User: The target is a DUF2283 domain-containing protein from Sphingobacterium: MPKTKSAIRVKDTEGLTHIIYLDSIVSYHERKDDKGIINGSEIELKNGKCVAVMIRLDNLIDVLARAKAGISET

The starting nanobody is: QVQLVESGGGLVRTGGSLRLSCAASGSDFSNYYFKWYRQAPGLQREWIATILNNNFSGYASSVEGRFTGSRENEETVYLYLNNLEPEDTAVYYCEVVNVDTGESYWGQGTQVTVSS

The two are predicted to dock like this:
């Protein structure tokens, strides 16, 4: 059975979809707008790039948890 | 049947510290992760931390750097509350979540009160 890399699909703040592999993520944290209001998350990747995404961190971690578990197909 | 029990709350002065515990029972929790929330009087419940394992956790900005979660084993997580302020006064709740189904269970909460 081949090992499958887990990935998530998220939209950035410009509406573009990213496929991000879990093993490429270095860190993540809440993202604030210019007024200090939390409106998403920021993901730092191994290649040094940061992706500003619309999903709030609470929900992002839920998605990451399921992707890491390799959610079974039924 | 699944039960979650939070403990460790209490009265502490500003700048103080507490350790909260969440103990789950009644199932195999190896495929579960834990979340912490709090609810101050008159406010909506606020997510503050998620603890998947000791290498994978996340925190709300309001507590990042002051609160640290850890997972002792499959049934038990801790939340270390440091440098507490009066606005941290709330009932703190633990939730355990099945990674496959998203089904979850909640504890009854533990009160944290921070006095000046």
């Amino acid at each position: 059975m081949p090992k499958t890399k887990s990935a998530i699909r998220v939209k950035d703040t410009e509406g573009l979809t990213h496929i991000i592999y879990l093993d490429s993520i270095v860190s993540y944290h809440e993202r604030k707008d210019d007024k200090g209001i939390i409106n998403g998350s920021e993901i730092e990747l191994k290649n040094g790039k940061c992706v500003a995404v619309m999903i709030r961190l609470d929900n992002l971690i839920d998605v990451l948890a399921r992707a890491k578990a390799g959610i079974s197909e039924t | 049947q699944v039960q979650l029990v939070e403990s460790g709350g209490g009265l502490v002065r500003t700048g103080g510290s507490l350790r909260l515990s969440c103990a789950a029972s009644g199932s195999d929790f190896s495929n579960y992760y834990f979340k912490w929330y709090r609810q101050a009087p008159g406010l909506q419940r606020e997510w503050i931390a998620t603890i998947l394992n000791n290498n994978f956790s996340g925190y709300a900005s309001s507590v990042e750097g002051r609160f640290t979660g850890s997972r002792e084993n499959e049934e038990t997580v801790y939340l270390y509350l440091n440098n507490l302020e009066p606005e941290d006064t709330a009932v703190y709740y633990c939730e355990v979540v099945n990674v496959d189904t998203g089904e979850s269970y909640w504890g009854q909460g533990t009160q944290v009160t921070v006095s000046s």

Where do they meet?

Advisor: Mainly along the target's helix from Leu57 to Ala69, and at a strand carrying its Tyr28 and Glu30. Numbering is sequential along each chain, with no antibody scheme. All structures and outcomes here are model predictions, and experiments might show otherwise.

User: What do the nanobody's Gly58→Ala and Tyr59→Leu do in CDR2?

Advisor: Gly58 grazes the target's Tyr28 and Ile61, and Tyr59 its Glu30 and Leu57. Predicted affinity is much lower. Ala58 only brushes Ile61, Leu59 makes no lasting contact, and the binder's Phe56 leaves Leu64. Either mutation could be responsible.

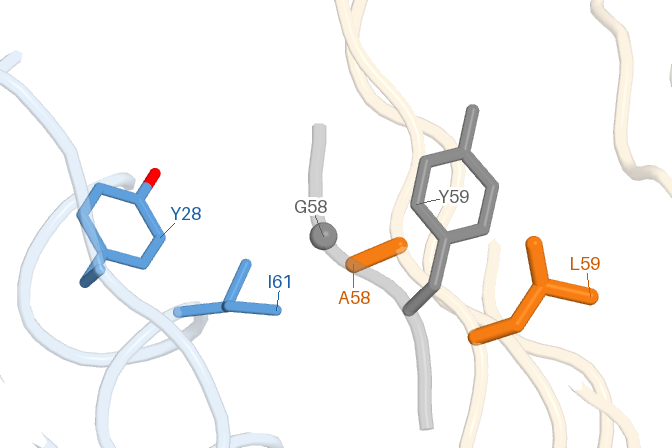
Gly58→Ala and Tyr59→Leu near Tyr28 and Ile61, with old side chains gray, new ones orange and target residues blue. These views use one predicted model apiece and draw its polar contacts as dashes; the description keeps to bonds found in a majority of the models.

User: And Gly58→Ala with Asn53→Asp, also in CDR2?

Advisor: Asn53 lightly touches the target's Lys68, and Gly58 skims Tyr28 and Ile61. Predicted affinity is about unchanged. Asp53 forms a salt bridge with Lys68 and Ala58 nestles against Tyr28, Leu57 and Ile61, but the binder's Trp47 loses Ile61. Gains and losses may cancel, and the starting design stays.

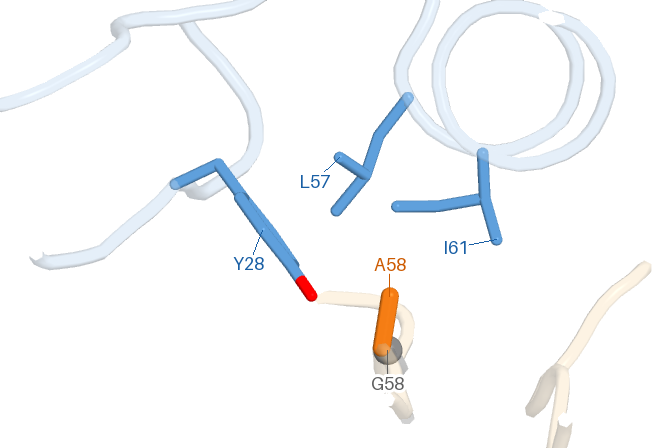
Gly58→Ala beside the target's Tyr28, Leu57 and Ile61.

User: What about Thr50→Val alone?

Advisor: This CDR2 threonine rests against the target's Ile61. The variant underperforms badly in silico, with no reliable pose. Valine is similar in size, so the hydroxyl may matter, though the contacts don't show why.

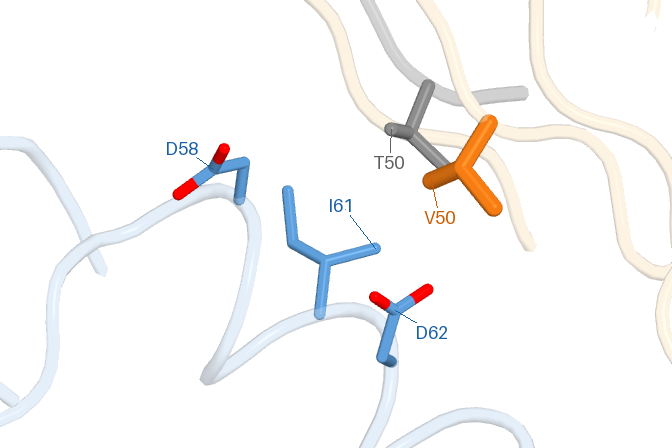
Thr50→Val near the target's Asp58, Ile61 and Asp62.

User: Lys35→Asn with Ser57→Arg?

Advisor: Lys35 in CDR1 forms salt bridges with the target's Asp58 and Asp62, while Ser57 in CDR2 hydrogen-bonds through its backbone to Tyr28. The modelled interface deteriorates sharply, leaving the pose uncertain. Losing the charge between two aspartates is a plausible cause, but the bulky arginine could contribute.

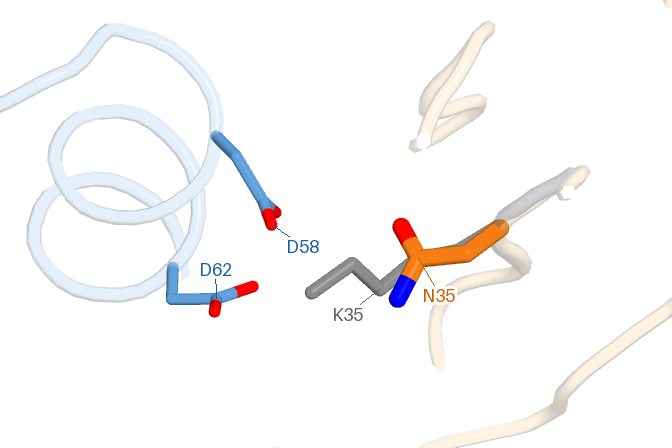
Lys35→Asn overlaid on the earlier pose, with the target's Asp58 and Asp62.

User: How do Leu52→Ile and Ser57→Thr fare?

Advisor: Leu52 in CDR2 lies against the target's Ala65, and Ser57 has its backbone bond to Tyr28. This variant is predicted to bind more tightly and becomes the best design so far. Thr57 keeps the bond, and Ile52 reaches Ile61, Leu64, Ala65, Ala69 and Ile71, although the binder's Phe56 loses Leu64. Broader hydrophobic contact may help, but neither mutation is tested alone.

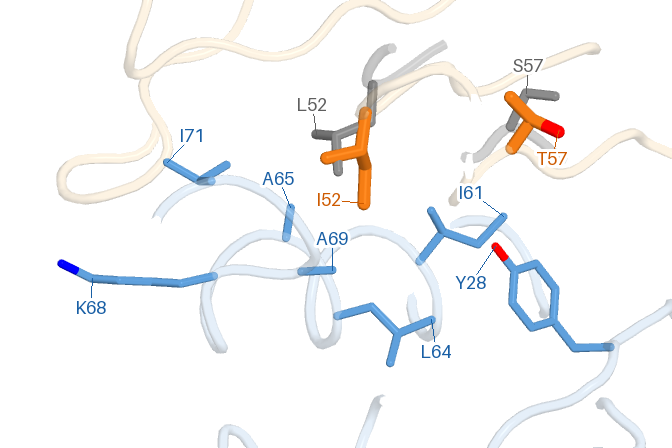
Leu52→Ile and Ser57→Thr with the target's Tyr28, Ile61, Leu64, Ala65, Ala69 and Ile71.

User: On that design, what about Tyr33→His and Thr101→His?

Advisor: Tyr33 in CDR1 hydrogen-bonds to the target's Asp62 and leans on Asp62 and Ala65. Thr101 in CDR3 has no regular partner. Predicted affinity is far lower. His33 keeps the bond but loses the packing, and His101 merely brushes Arg66. The binder's Ile52 also loses Leu64, while Phe56 regains it and Val99 meets Arg66. The smaller ring at 33 may cover the helix less well.

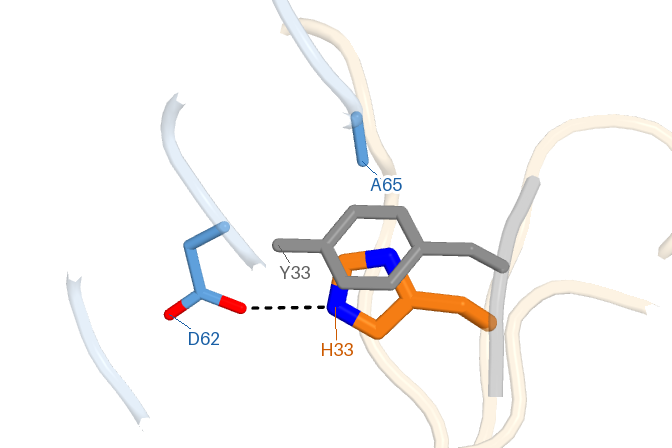
Tyr33→His beside the target's Asp62 and Ala65.

User: Ile52→Arg with Asn53→Met?

Advisor: Ile52 sits in its hydrophobic patch, and Asn53 now hydrogen-bonds to the backbone of the target's Ala69. The variant is predicted to bind much more weakly and has no dependable pose. A charge probably suits that patch poorly, and methionine cannot replace asparagine's side-chain bonding.

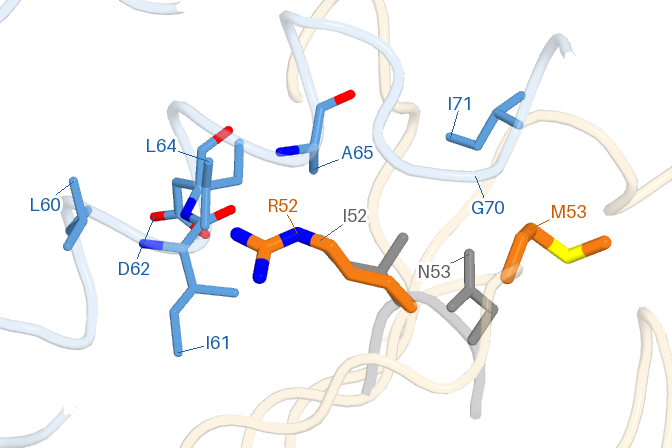
Ile52→Arg and Asn53→Met overlaid on the earlier pose, near the target's Ile61, Leu64, Ala65 and Ile71.

User: And Tyr33→Arg with Asn53→Gln?

Advisor: Tyr33 contacts the target's Asp62 and Ala65, and Asn53 the Ala69 backbone. The modelled interface deteriorates greatly, and the placement is uncertain. Arginine could in principle pair with Asp62, but may be a poor substitute for the ring. Glutamine's extra length could also interfere.

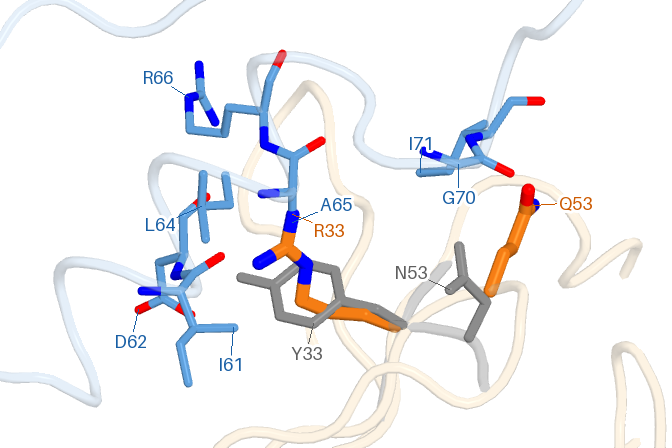
Tyr33→Arg and Asn53→Gln overlaid on the earlier pose, near the target's Asp62, Ala65 and Ile71.

User: What does Asn53→Asp do by itself?

Advisor: It replaces the residue bonded to the target's Ala69 backbone. Predicted affinity is higher, making this the best design so far. Asp53 forms a salt bridge with Lys68, the binder's Phe56 settles against that lysine, and its framework Ser61 packs against Glu30. Charge pairing is the likely benefit. Earlier, Ala58 or the different background may have masked it.

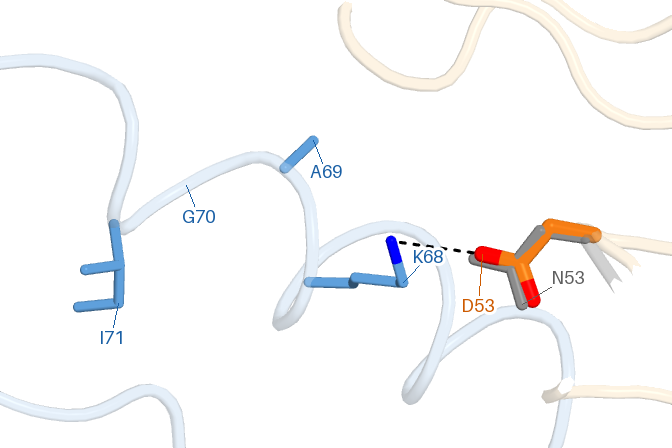
Asn53→Asp with the target's Lys68, Ala69, Gly70 and Ile71.

User: How about Asn31→Phe and Gly58→Trp?

Advisor: Asn31 in CDR1 grazes the target's Ala69, and Gly58 its Tyr28 and Ile61. In silico, the pair underperforms heavily and yields no trustworthy pose. Tryptophan probably overfills the space at 58, though Phe31 may share the blame.

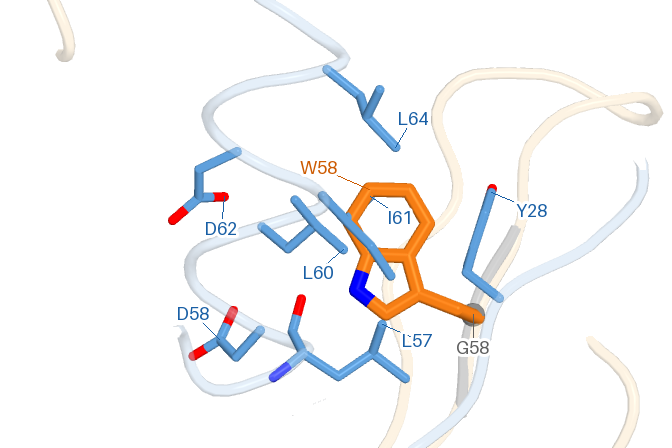
Gly58→Trp overlaid on the earlier pose, near the target's Tyr28, Leu57 and Ile61.

User: Ile52→Leu with Asp100→Glu?

Advisor: Ile52 currently touches the target's Ile61, Leu64 and Ala65, while Asp100 in CDR3 has no consistent contact. Predicted affinity holds about level, so neither is kept. Leu52 touches the same residues, Glu100 reaches Ile71, and the binder's Val99 gains Ala65. Either branched hydrophobic residue seems to fit at 52 here.

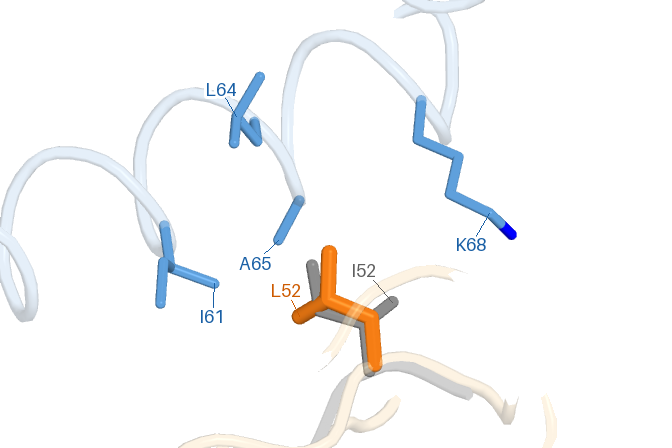
Ile52→Leu among the target's Ile61, Leu64, Ala65 and Lys68.

User: And Val99→Ala?

Advisor: Val99 in CDR3 rests on the target's Ala69. The variant performs about equally in silico, and valine stays. Ala99 only skims Ala65, Arg66 and Ala69, suggesting that valine's bulk contributes little.

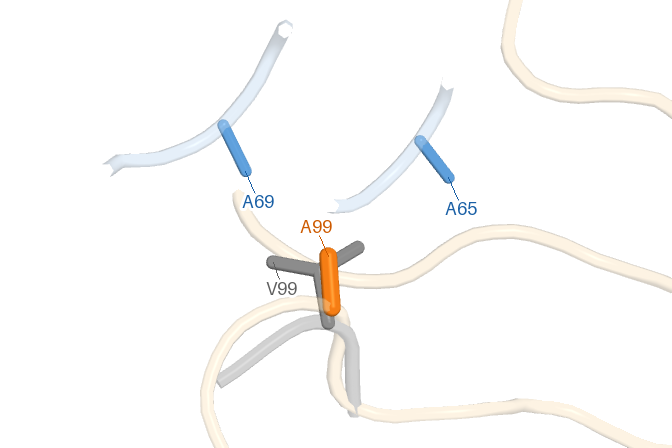
Val99→Ala near the target's Ala65 and Ala69.

User: What happens with Asn31→Phe and Tyr33→Lys?

Advisor: Asn31 brushes the target's Ala69, and Tyr33 engages Asp62 and Ala65. Binding is predicted to be far weaker, with no clear pose. A positive charge near Asp62 again may not make up for the ring, but Phe31 also appeared in another poor variant.

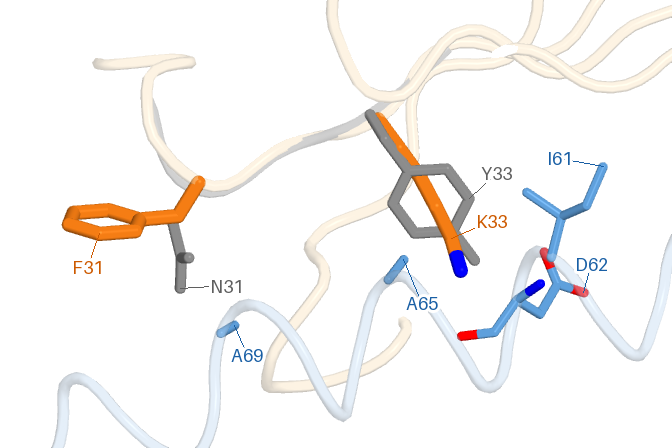
Tyr33→Lys and Asn31→Phe overlaid on the earlier pose, with the target's Ile61, Asp62, Ala65 and Ala69.

User: Tyr33→Pro with Asp53→Phe?

Advisor: Tyr33 holds the target's Asp62 and Ala65, and Asp53 pairs with Lys68. The modelled interface deteriorates severely, and no pose is convincing. Neither replacement can make the original polar interaction, and proline may also distort the backbone.

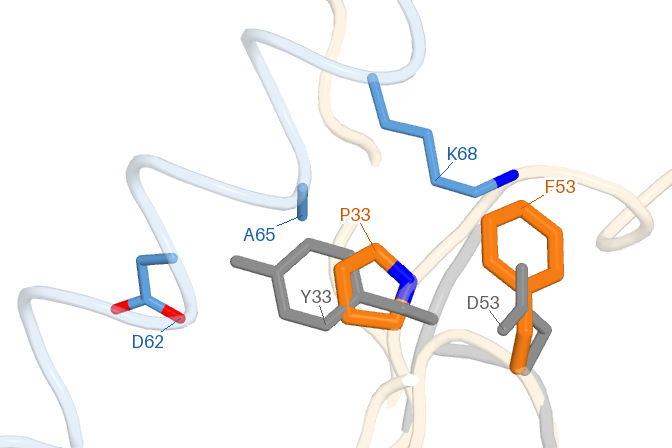
Tyr33→Pro and Asp53→Phe overlaid on the earlier pose, with the target's Asp62, Ala65 and Lys68.

User: What about Asn55→Arg and Asp100→Val?

Advisor: Neither Asn55 in CDR2 nor Asp100 in CDR3 keeps a contact with the target. The modelled interface improves, and this becomes the best design so far. Arg55 hydrogen-bonds to the backbone of the target's Leu22 and Ile25, Val100 lies against Ile71, and the binder's Val99 gains Ala65. Both mutations plausibly extend the interface, though their shares are unknown.

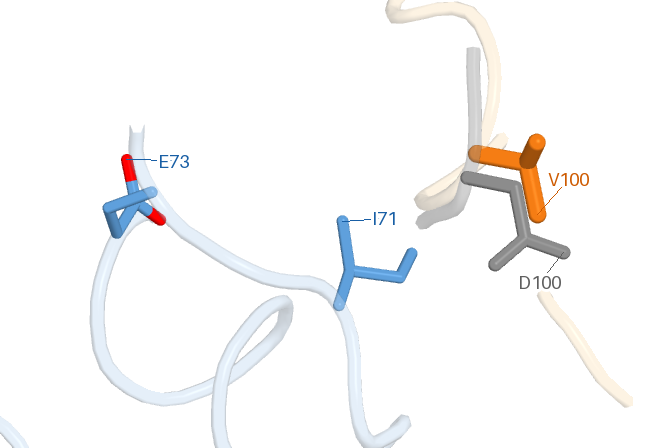
Asp100→Val near the target's Ile71 and Glu73.

User: And Asp53→Tyr?

Advisor: Asp53 presses against the target's Lys68 and forms a salt bridge with it. Predicted affinity is much lower, and the pose is unreliable. Losing the charge, adding a bulky ring, or both could explain it.

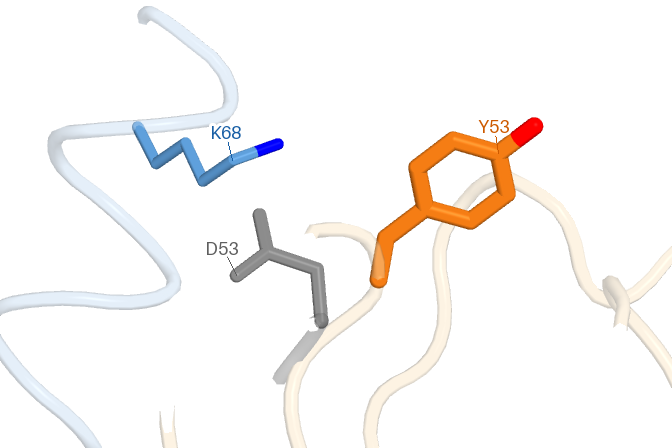
Asp53→Tyr overlaid on the earlier pose, beside the target's Lys68.

User: Which design is best overall?

Advisor: The one carrying Leu52→Ile, Asn53→Asp, Asn55→Arg, Ser57→Thr and Asp100→Val. It has a confidently modelled interface and far outperforms the start in silico.

Its sequence is: QVQLVESGGGLVRTGGSLRLSCAASGSDFSNYYFKWYRQAPGLQREWIATIIDNRFTGYASSVEGRFTGSRENEETVYLYLNNLEPEDTAVYYCEVVNVVTGESYWGQGTQVTVSS

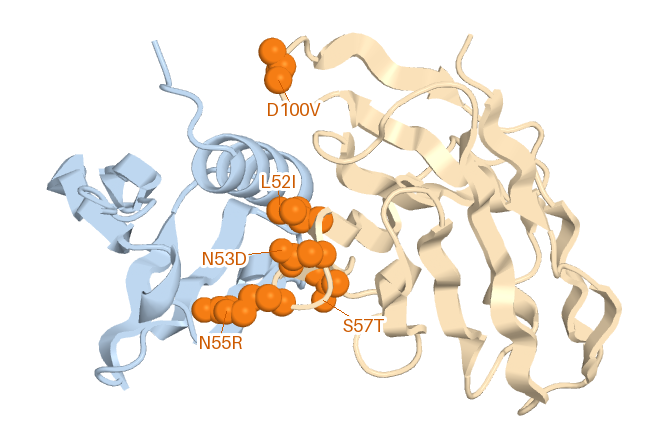
The whole final complex, with the target pale blue, the binder pale orange and side chains that differ from the start as orange spheres.

User: What does this target want from a binder?

Advisor: The predictions favor hydrophobic cover for its helix, flanked by matching charges. The binder's Trp47, Thr50 and isoleucine or leucine at 52 cover the target's Leu57, Ile61, Leu64 and Ala65. Lys35 meets Asp58 and Asp62, Tyr33 gives Asp62 a ring and a hydrogen bond, and Asp53 pairs with Lys68. The binder's Thr57 and Ser61 hold the strand at Tyr28 and Glu30. At the edges, Arg55 and Val100 are favored together, reaching the target's Leu22, Ile25 and Ile71, while position 99 tolerates alanine.

The clearest things to avoid are valine at 50 and tyrosine at 53, each tested alone. Paired mutations also argue, less firmly, against replacing Tyr33, Lys35 or Tyr59, putting arginine at 52, or adding large rings at 31 or 58.